Side-chain swaps in a minibinder against human Fc gamma receptor III-A

The target was an Ig-like C2-type domain of human low affinity immunoglobulin gamma Fc region receptor III-A: PKAVVFLEPQWYRVLEKDSVTLKCQGAYSPEDNSTQWFHNESLISSQASSYFIDAATVDDSGEYRCQTNLSTLSDPVQLEVH

The starting design was a 76-residue minibinder: SSEEEKQELLKERKADMEQLSDYFLREFGKSKSEREKAVKEMKREFSEYIKSVRGNPELREFAMKQRARLLAAANQ

Predicted starting complex, target first:
Amino acid sequence: PKAVVFLEPQWYRVLEKDSVTLKCQGAYSPEDNSTQWFHNESLISSQASSYFIDAATVDDSGEYRCQTNLSTLSDPVQLEVH
Amino acid sequence: SSEEEKQELLKERKADMEQLSDYFLREFGKSKSEREKAVKEMKREFSEYIKSVRGNPELREFAMKQRARLLAAANQ
Repeated sequence: PKAVVFLEPQWYRVLEKDSVTLKCQGAYSPEDNSTQWFHNESLISSQASSYFIDAATVDDSGEYRCQTNLSTLSDPVQLEVH
Repeated sequence: SSEEEKQELLKERKADMEQLSDYFLREFGKSKSEREKAVKEMKREFSEYIKSVRGNPELREFAMKQRARLLAAANQ
């Protein structure tokens, strides 16, 4: 199955200094319960199922995708920081 | 992002909060059972809003004012 990214809150347009949580919904195996996160096609270092942006900056803008061991790469979710 | 875009987004976020507040005010006017459920839901929703905008004092203050308004209405 394909993984799914959710924004919390669900606003894709946010202000600088807003907090944003991205959550990855996918299937995990017992051997590998990590999440792979991508920002603009670049792997980012977090492996948690939730990716937390405490105070958003313009550099956080772009497309986010996630995948898990048992889920394929998600569709992108756009984040616009203003 | 231009200052114009920032001001438009602030306006949109305040309008969204007002719409949510109006929804809860209508729910508070329903049956006692529906009011009790709506109050719990309102507390959760506004806690999430306040957390997400804690870096923006104008939005934080606005959300807190809306929550205070709703808490007062729920006690009537």

The site combined strand and loop residues of the target. Arg13, Val14, Leu15 and His82 formed one patch, Pro9 and Trp11 offered ring surfaces on a loop, and Glu8, Lys17, Asp18, Ser19 and Asp54 supplied charged and polar groups. The binder met them with its first helix, its second helix and the loop that follows. All the structures and changes in binding described here were computed, and none was measured.

The first candidate, D16V in the binder's first helix, was disfavored by the calculation. Asp16 had only grazed target Trp11, and with valine the complex could not be modelled reliably. Valine branches close to the backbone and is a poor helix former, which may have contributed. The starting sequence remained the working design.

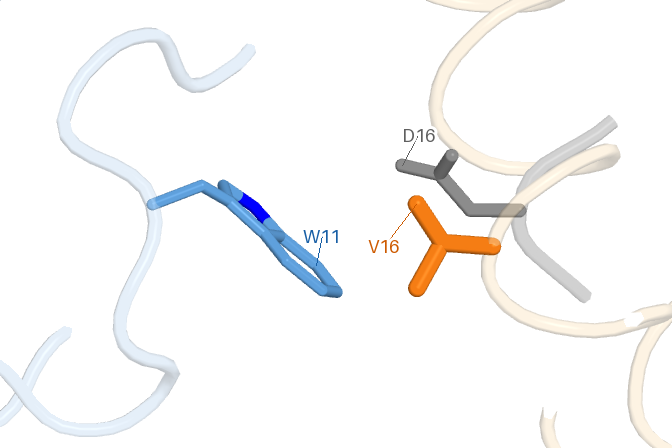
D16V beside target Trp11, with the old side chain in gray, the new one in orange and the target in blue. Each close-up shows one of several predicted models, with close polar atoms joined by dashes; the text goes by what most predictions agree on, which may be fewer bonds.

With R13Y, the design was expected to be a weaker binder. The binder's Arg13 had rested against target Trp11 and formed a salt bridge with target Asp18. No dependable structure emerged for the tyrosine version, but a neutral ring cannot keep a salt bridge, and it probably lacked the flexibility to lie where arginine had.

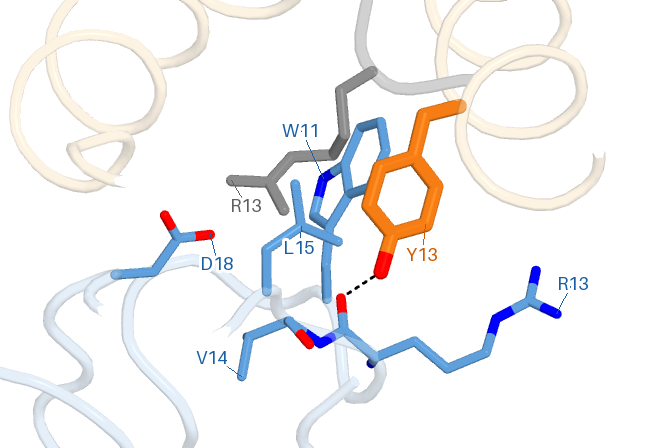
R13Y with target Trp11, Arg13, Val14, Leu15 and Asp18.

E5L, near the start of the first helix, left the prediction essentially unchanged and was not kept. Glu5 had made only glancing contact with target His82, and the placement of the leucine variant was uncertain. The glutamate seems to have contributed little, and a hydrophobic replacement brought no evident benefit.

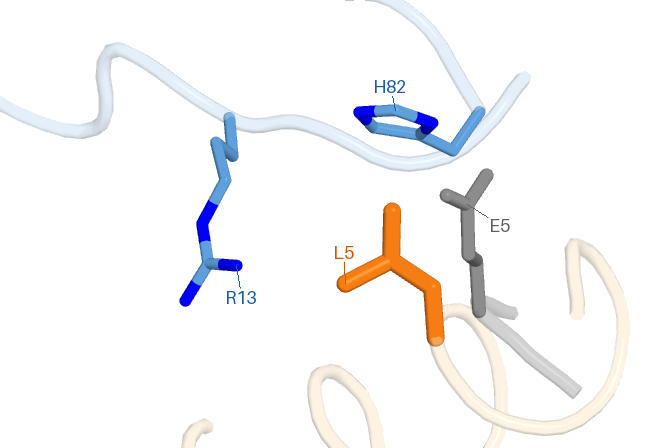
E5L near target Arg13 and His82.

The calculation disfavored L9F. Leu9, on the first helix, had nestled against target Arg13, Val14, Leu15 and His82, reaching across that whole patch. The phenylalanine variant could not be placed with confidence. Since it was still hydrophobic, the likelier problem was the size and flat shape of the ring.

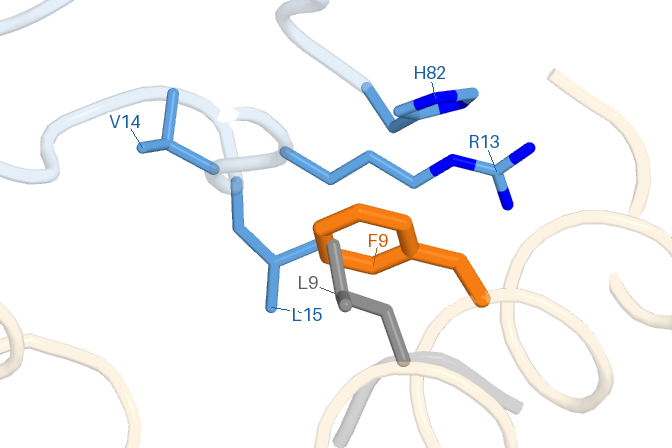
L9F against target Arg13, Val14, Leu15 and His82.

L9K, at the same position, was also expected to give a weaker binder, and again there was no trustworthy structure to inspect. Lysine has a hydrocarbon stem, but setting its charged tip where leucine had met target Val14 and Leu15, close to the positive target Arg13, would plausibly be costly.

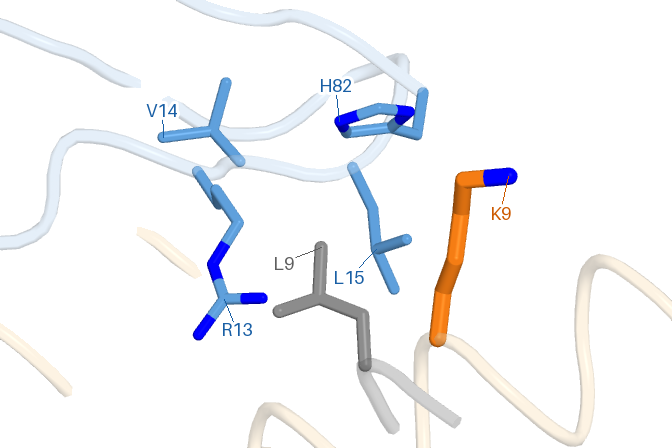
L9K against target Arg13, Val14, Leu15 and His82.

The next candidate, D16N, was disfavored. Asparagine keeps roughly the shape of aspartate while removing its charge, and the light touch of Asp16 on target Trp11 does not explain why that mattered. Neither valine nor asparagine gave a reliable complex, so the charge itself may have been useful, beyond any effect of valine's branching.

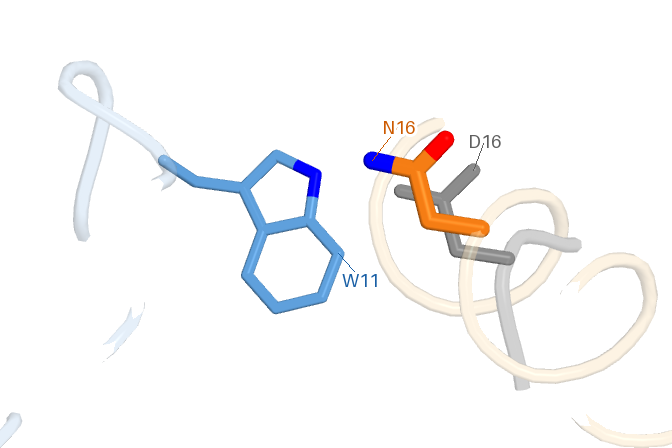
D16N beside target Trp11.

With K51Y, in the second helix, the modelled interface improved. Lys51 had brushed target Ser19, whereas the tyrosine brushed target Phe52, and the binder's Tyr49 picked up packing against target Pro9. An aromatic ring is a reasonable neighbor for phenylalanine, but the direct contact was so light that some of the benefit may have come from how the helix settled. The swap was carried into the working design.

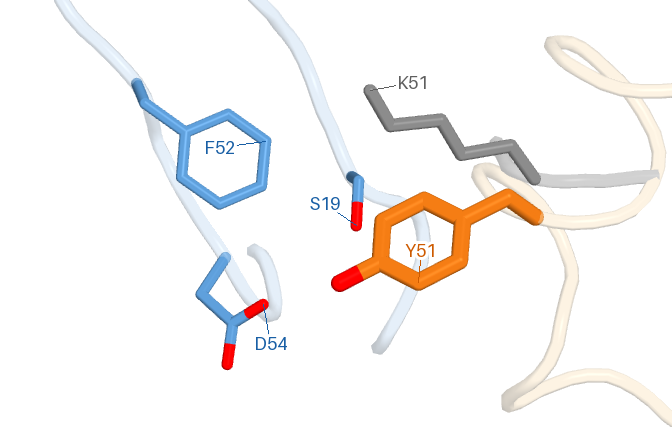
K51Y with target Ser19, Phe52 and Asp54.

E48K, also in the second helix, made no appreciable difference to the prediction. Glu48 had no consistent partner in this working design, while lysine packed against target Glu8 and formed a salt bridge with it. Elsewhere, binder Asp16, Ser52 and Leu59 lost their packing on target Trp11, Ser19 and Leu15, respectively. Those losses may have offset the new charge pair, and the working design kept its glutamate.

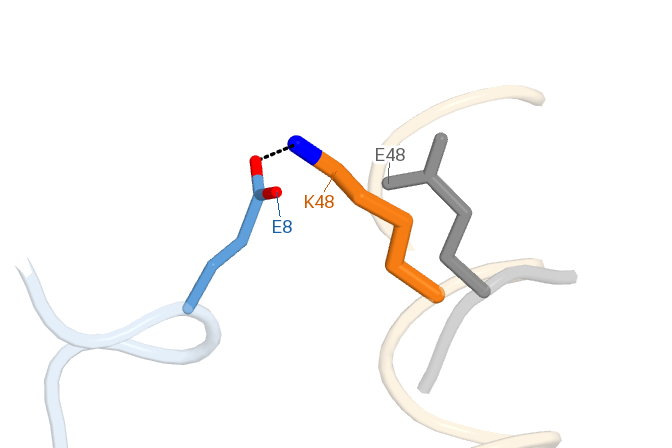
E48K opposite target Glu8.

The candidate carrying L20R, in the first helix, was expected to be a stronger binder. Neither side chain made a persistent contact with the target, so the effect was presumably indirect. Binder Met17 now packed against target Trp11, binder Glu48 against target Glu8, and binder Tyr51 against target Phe52. Meanwhile binder Asp16 gave up its hydrogen bond and packing with Trp11, and binder Asn56 came away from target Leu15. The pattern suggests a shift in how the binder sat, without identifying a cause. Arg20 joined Tyr51 in the working design.

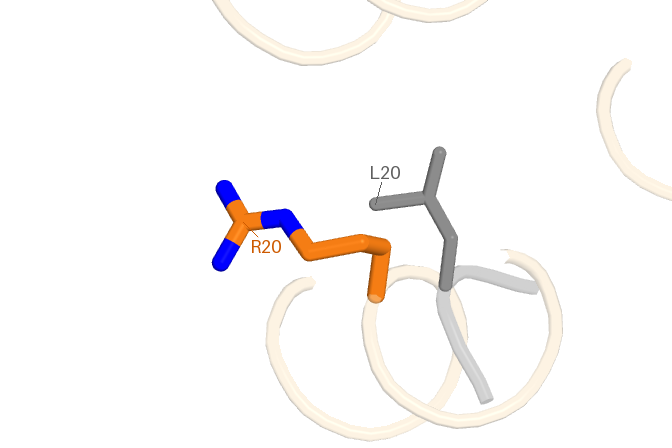
L20R on the binder, with no target residue near enough to be drawn.

E48K was then made on the design containing Arg20, and the calculation favored it. Here Glu48 had been lying against target Glu8 and Pro9, which brought negative charges close together. Lysine replaced that arrangement with a salt bridge to Glu8. The same swap had been neutral earlier, when the glutamate had no settled contact, so its value probably depended on there being a repulsion to relieve. Lys48 was retained.

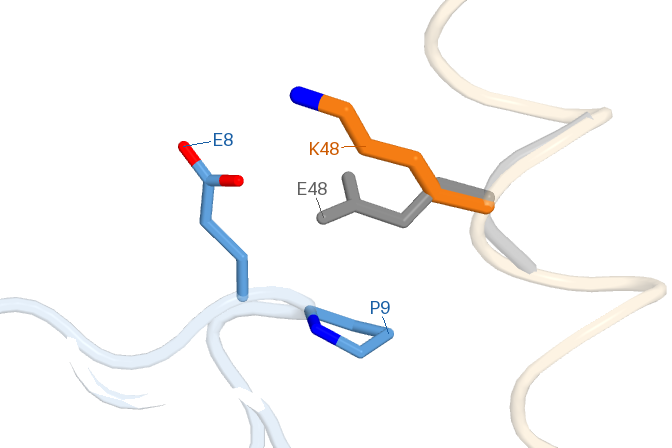
E48K with target Glu8 and Pro9.

V53F, at the end of the second helix, improved the modelled interface. Valine had scarcely reached target Trp11 and Asp18, and the larger phenylalanine packed against Asp18. Binder Asp16 returned to Trp11 as binder Met17 left it. There were apparent costs too: binder Ser52 lost a hydrogen bond to the backbone of target Ser19, and binder Arg44 and Lys48 came near the like charge of target Lys23. Filling the space beside Asp18 seems to have outweighed these, and Phe53 was kept.

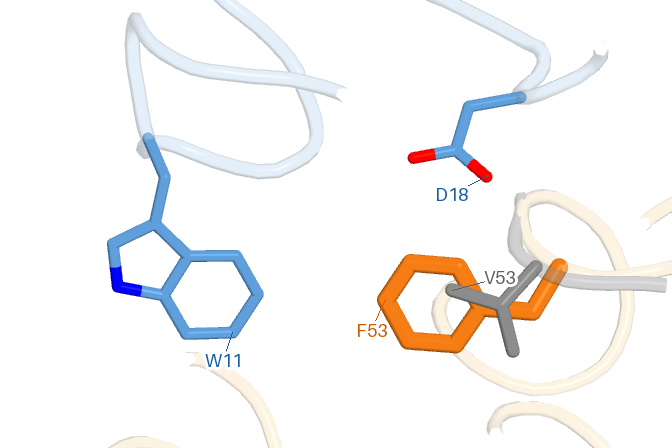
V53F with target Trp11 and Asp18.

G55Q, in the loop after the second helix, was favored by the calculation. Glycine, with no side chain, had hardly touched target Lys17, but glutamine was long enough to lie against it. Binder Tyr49 gained a hydrogen bond to target Gln10, and binder Ser52 recovered its bond to the backbone of target Ser19. In exchange, binder Asn56 lost its hydrogen bonds to target Asp18 and the backbone of target Glu16, and binder Leu59 left target Leu15. A polar side chain with a short hydrocarbon stem plausibly suits the flank of a lysine. Gln55 entered the working design.

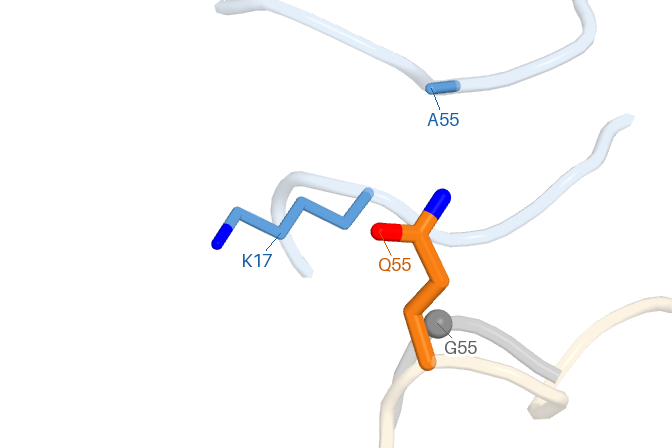
G55Q near target Lys17 and Ala55.

When R13Y was made in this background, the modelled interface deteriorated sharply. By now the binder's Arg13 no longer bridged to target Asp18, but it packed against target Trp11 and hydrogen bonded to the backbone of the target's own Arg13. Tyrosine kept both interactions, and Trp11 even gained a hydrogen bond from binder Asp16 and packing from binder Phe53. The contacts therefore do not explain so large a loss. Arginine's charge or the geometry of its tip may have mattered.

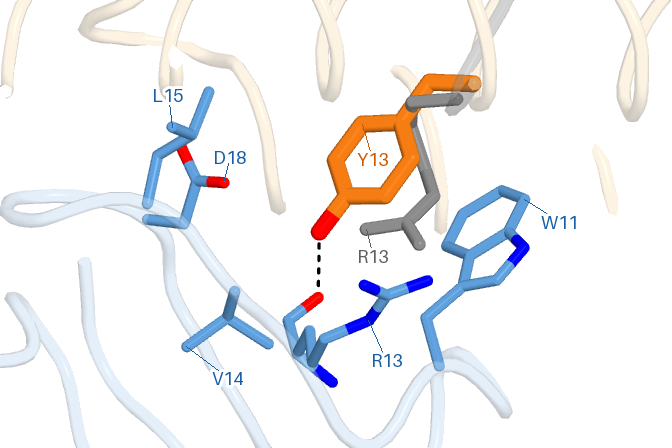
R13Y among target Trp11, Arg13, Val14, Leu15 and Asp18.

The L9M candidate was expected to be a weaker binder than the working design. Methionine touched target Arg13, Val14, Leu15 and His82 just as leucine had, and binder Glu5 added packing and a hydrogen bond with His82. With the partners unchanged, the difference may lie in the quality of the fit, since an unbranched, flexible methionine fills space differently and gives up more freedom when held in place.

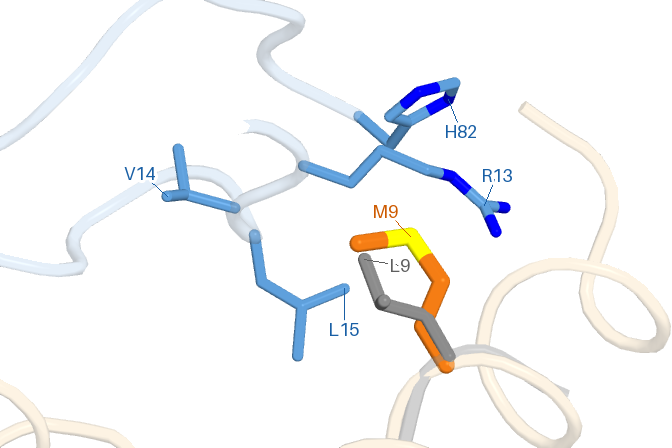
L9M against target Arg13, Val14, Leu15 and His82.

L9D was strongly disfavored. Aspartate still reached target Leu15 and His82, and hydrogen bonded to the histidine, but it lost leucine's contacts with target Arg13 and Val14. The disturbance spread: binder Lys6 came off Leu15, while target Ser19 lost both its packing with binder Tyr51 and its hydrogen bond from binder Arg54. A short, charged side chain probably could neither cover this patch nor repay the cost of shedding its water. Together with phenylalanine, lysine and methionine, it pointed to a preference for leucine's shape as well as its hydrophobicity.

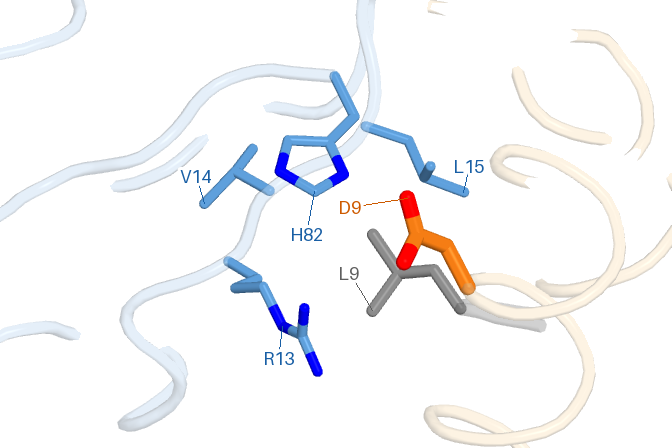
L9D against target Arg13, Val14, Leu15 and His82.

The modelled interface deteriorated with R13K. Lysine preserved the packing on target Trp11 and the hydrogen bond to the backbone of target Arg13, and binder Asp16, Met17 and Phe53 all gained interactions with Trp11. Again the contacts gave no reason for the decline. It was smaller than with tyrosine in the same background, which suggests that positive charge supplied part of what was needed and arginine's flat guanidinium group the rest.

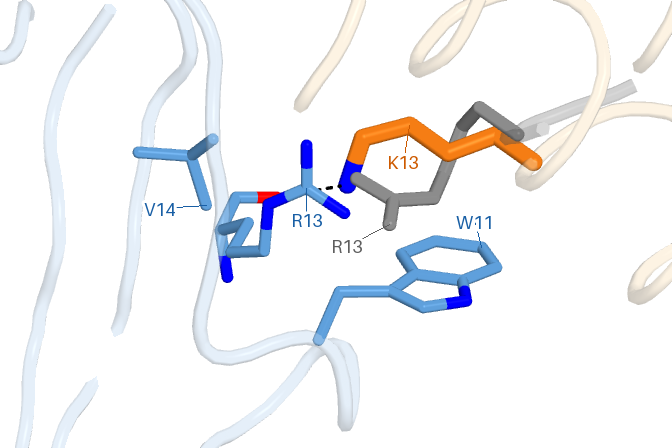
R13K with target Trp11, Arg13 and Val14.

F53R was expected to make a much weaker binder. Phe53 had lain against target Asp18, and although arginine might look a natural partner for that acid, no credible arrangement of the complex emerged. Since phenylalanine had also done better than valine, the position appears to reward a large nonpolar surface more than a complementary charge.

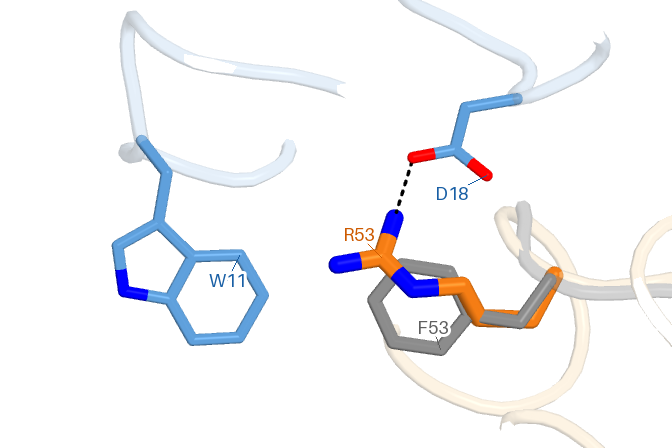
F53R with target Trp11 and Asp18.

The calculation was indifferent to K48Q. Lys48 had packed against target Glu8 and formed a salt bridge with it, while sitting near target Lys23. Glutamine kept the packing, hydrogen bonded to both the side chain and the backbone of Glu8, and removed the like-charge pairing with Lys23. The trade looked even, implying that the salt bridge was dispensable as long as the residue was compatible with Glu8. Lysine stayed.

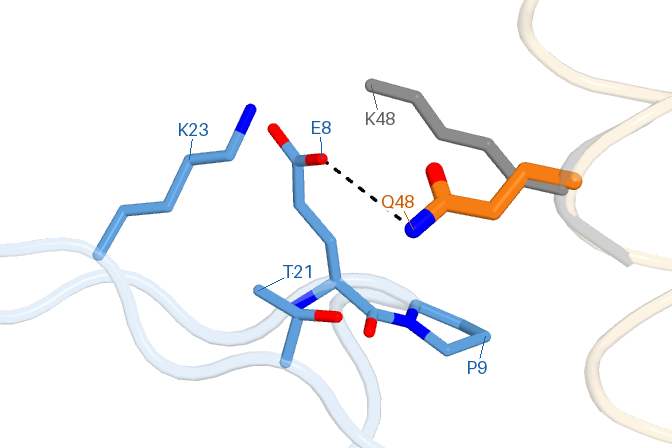
K48Q with target Glu8, Pro9, Thr21 and Lys23.

Y51Q left predicted binding about where it was, and was not adopted. Tyr51 had by then come to pack against target Ser19 and Phe52 and to hydrogen bond with target Asp54, whereas glutamine merely skimmed Ser19. The contacts do not account for the tie. Perhaps the earlier gain owed something to removing lysine, or the later swaps had made the ring less important.

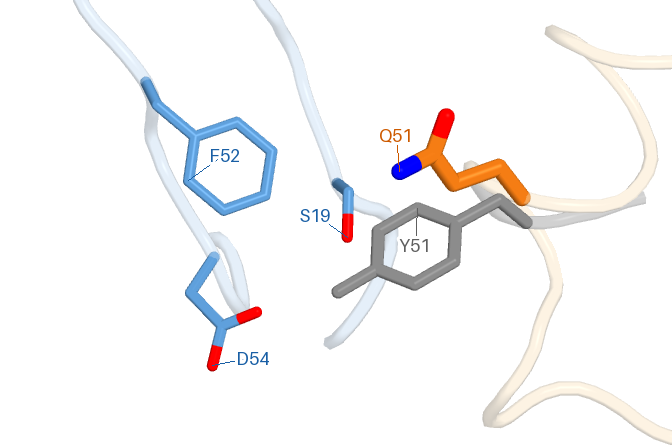
Y51Q with target Ser19, Phe52 and Asp54.

The best design overall was L20R+E48K+K51Y+V53F+G55Q, which had a confidently modelled interface and was expected to be a far stronger binder than the start. Its sequence was: SSEEEKQELLKERKADMEQRSDYFLREFGKSKSEREKAVKEMKREFSKYIYSFRQNPELREFAMKQRARLLAAANQ

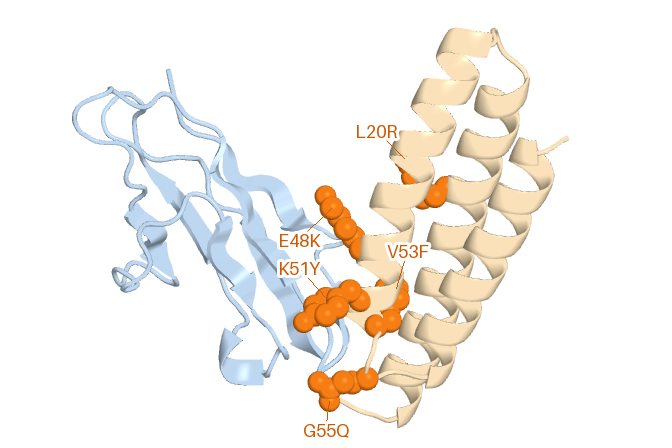
The whole final complex, with the target in pale blue, the binder in pale orange and the side chains that differ from the start as orange spheres.

Against this target, the predictions favored a first helix with leucine at position 9, covering target Arg13, Val14, Leu15 and His82, and arginine at position 13, lying against target Trp11. Even the conservative replacements methionine and lysine were disfavored, and aspartate at 9 or tyrosine at 13 could be very costly. Aspartate was preferred to valine or asparagine at 16. Around these positions, binder Lys6 and Leu10 packed on target Leu15 and binder Glu12 paired with target Arg13. Further along the chain, binder Tyr49, Ser52 and Arg54 engaged target Pro9, Trp11, Ser19 and Asp54, although none of these supporting residues was varied.

On the second helix and its loop, the predictions favored lysine or glutamine at 48 over an acid pressed against target Glu8, a large nonpolar ring at 53, where arginine was especially poor, and glutamine at 55 to reach target Lys17. Position 51 accepted tyrosine or glutamine, and arginine at 20 helped without steadily touching the target. They gave little reason to choose a swap simply because it added contacts or faced an opposite charge, since its worth appeared to depend on side-chain shape and on the swaps already in place.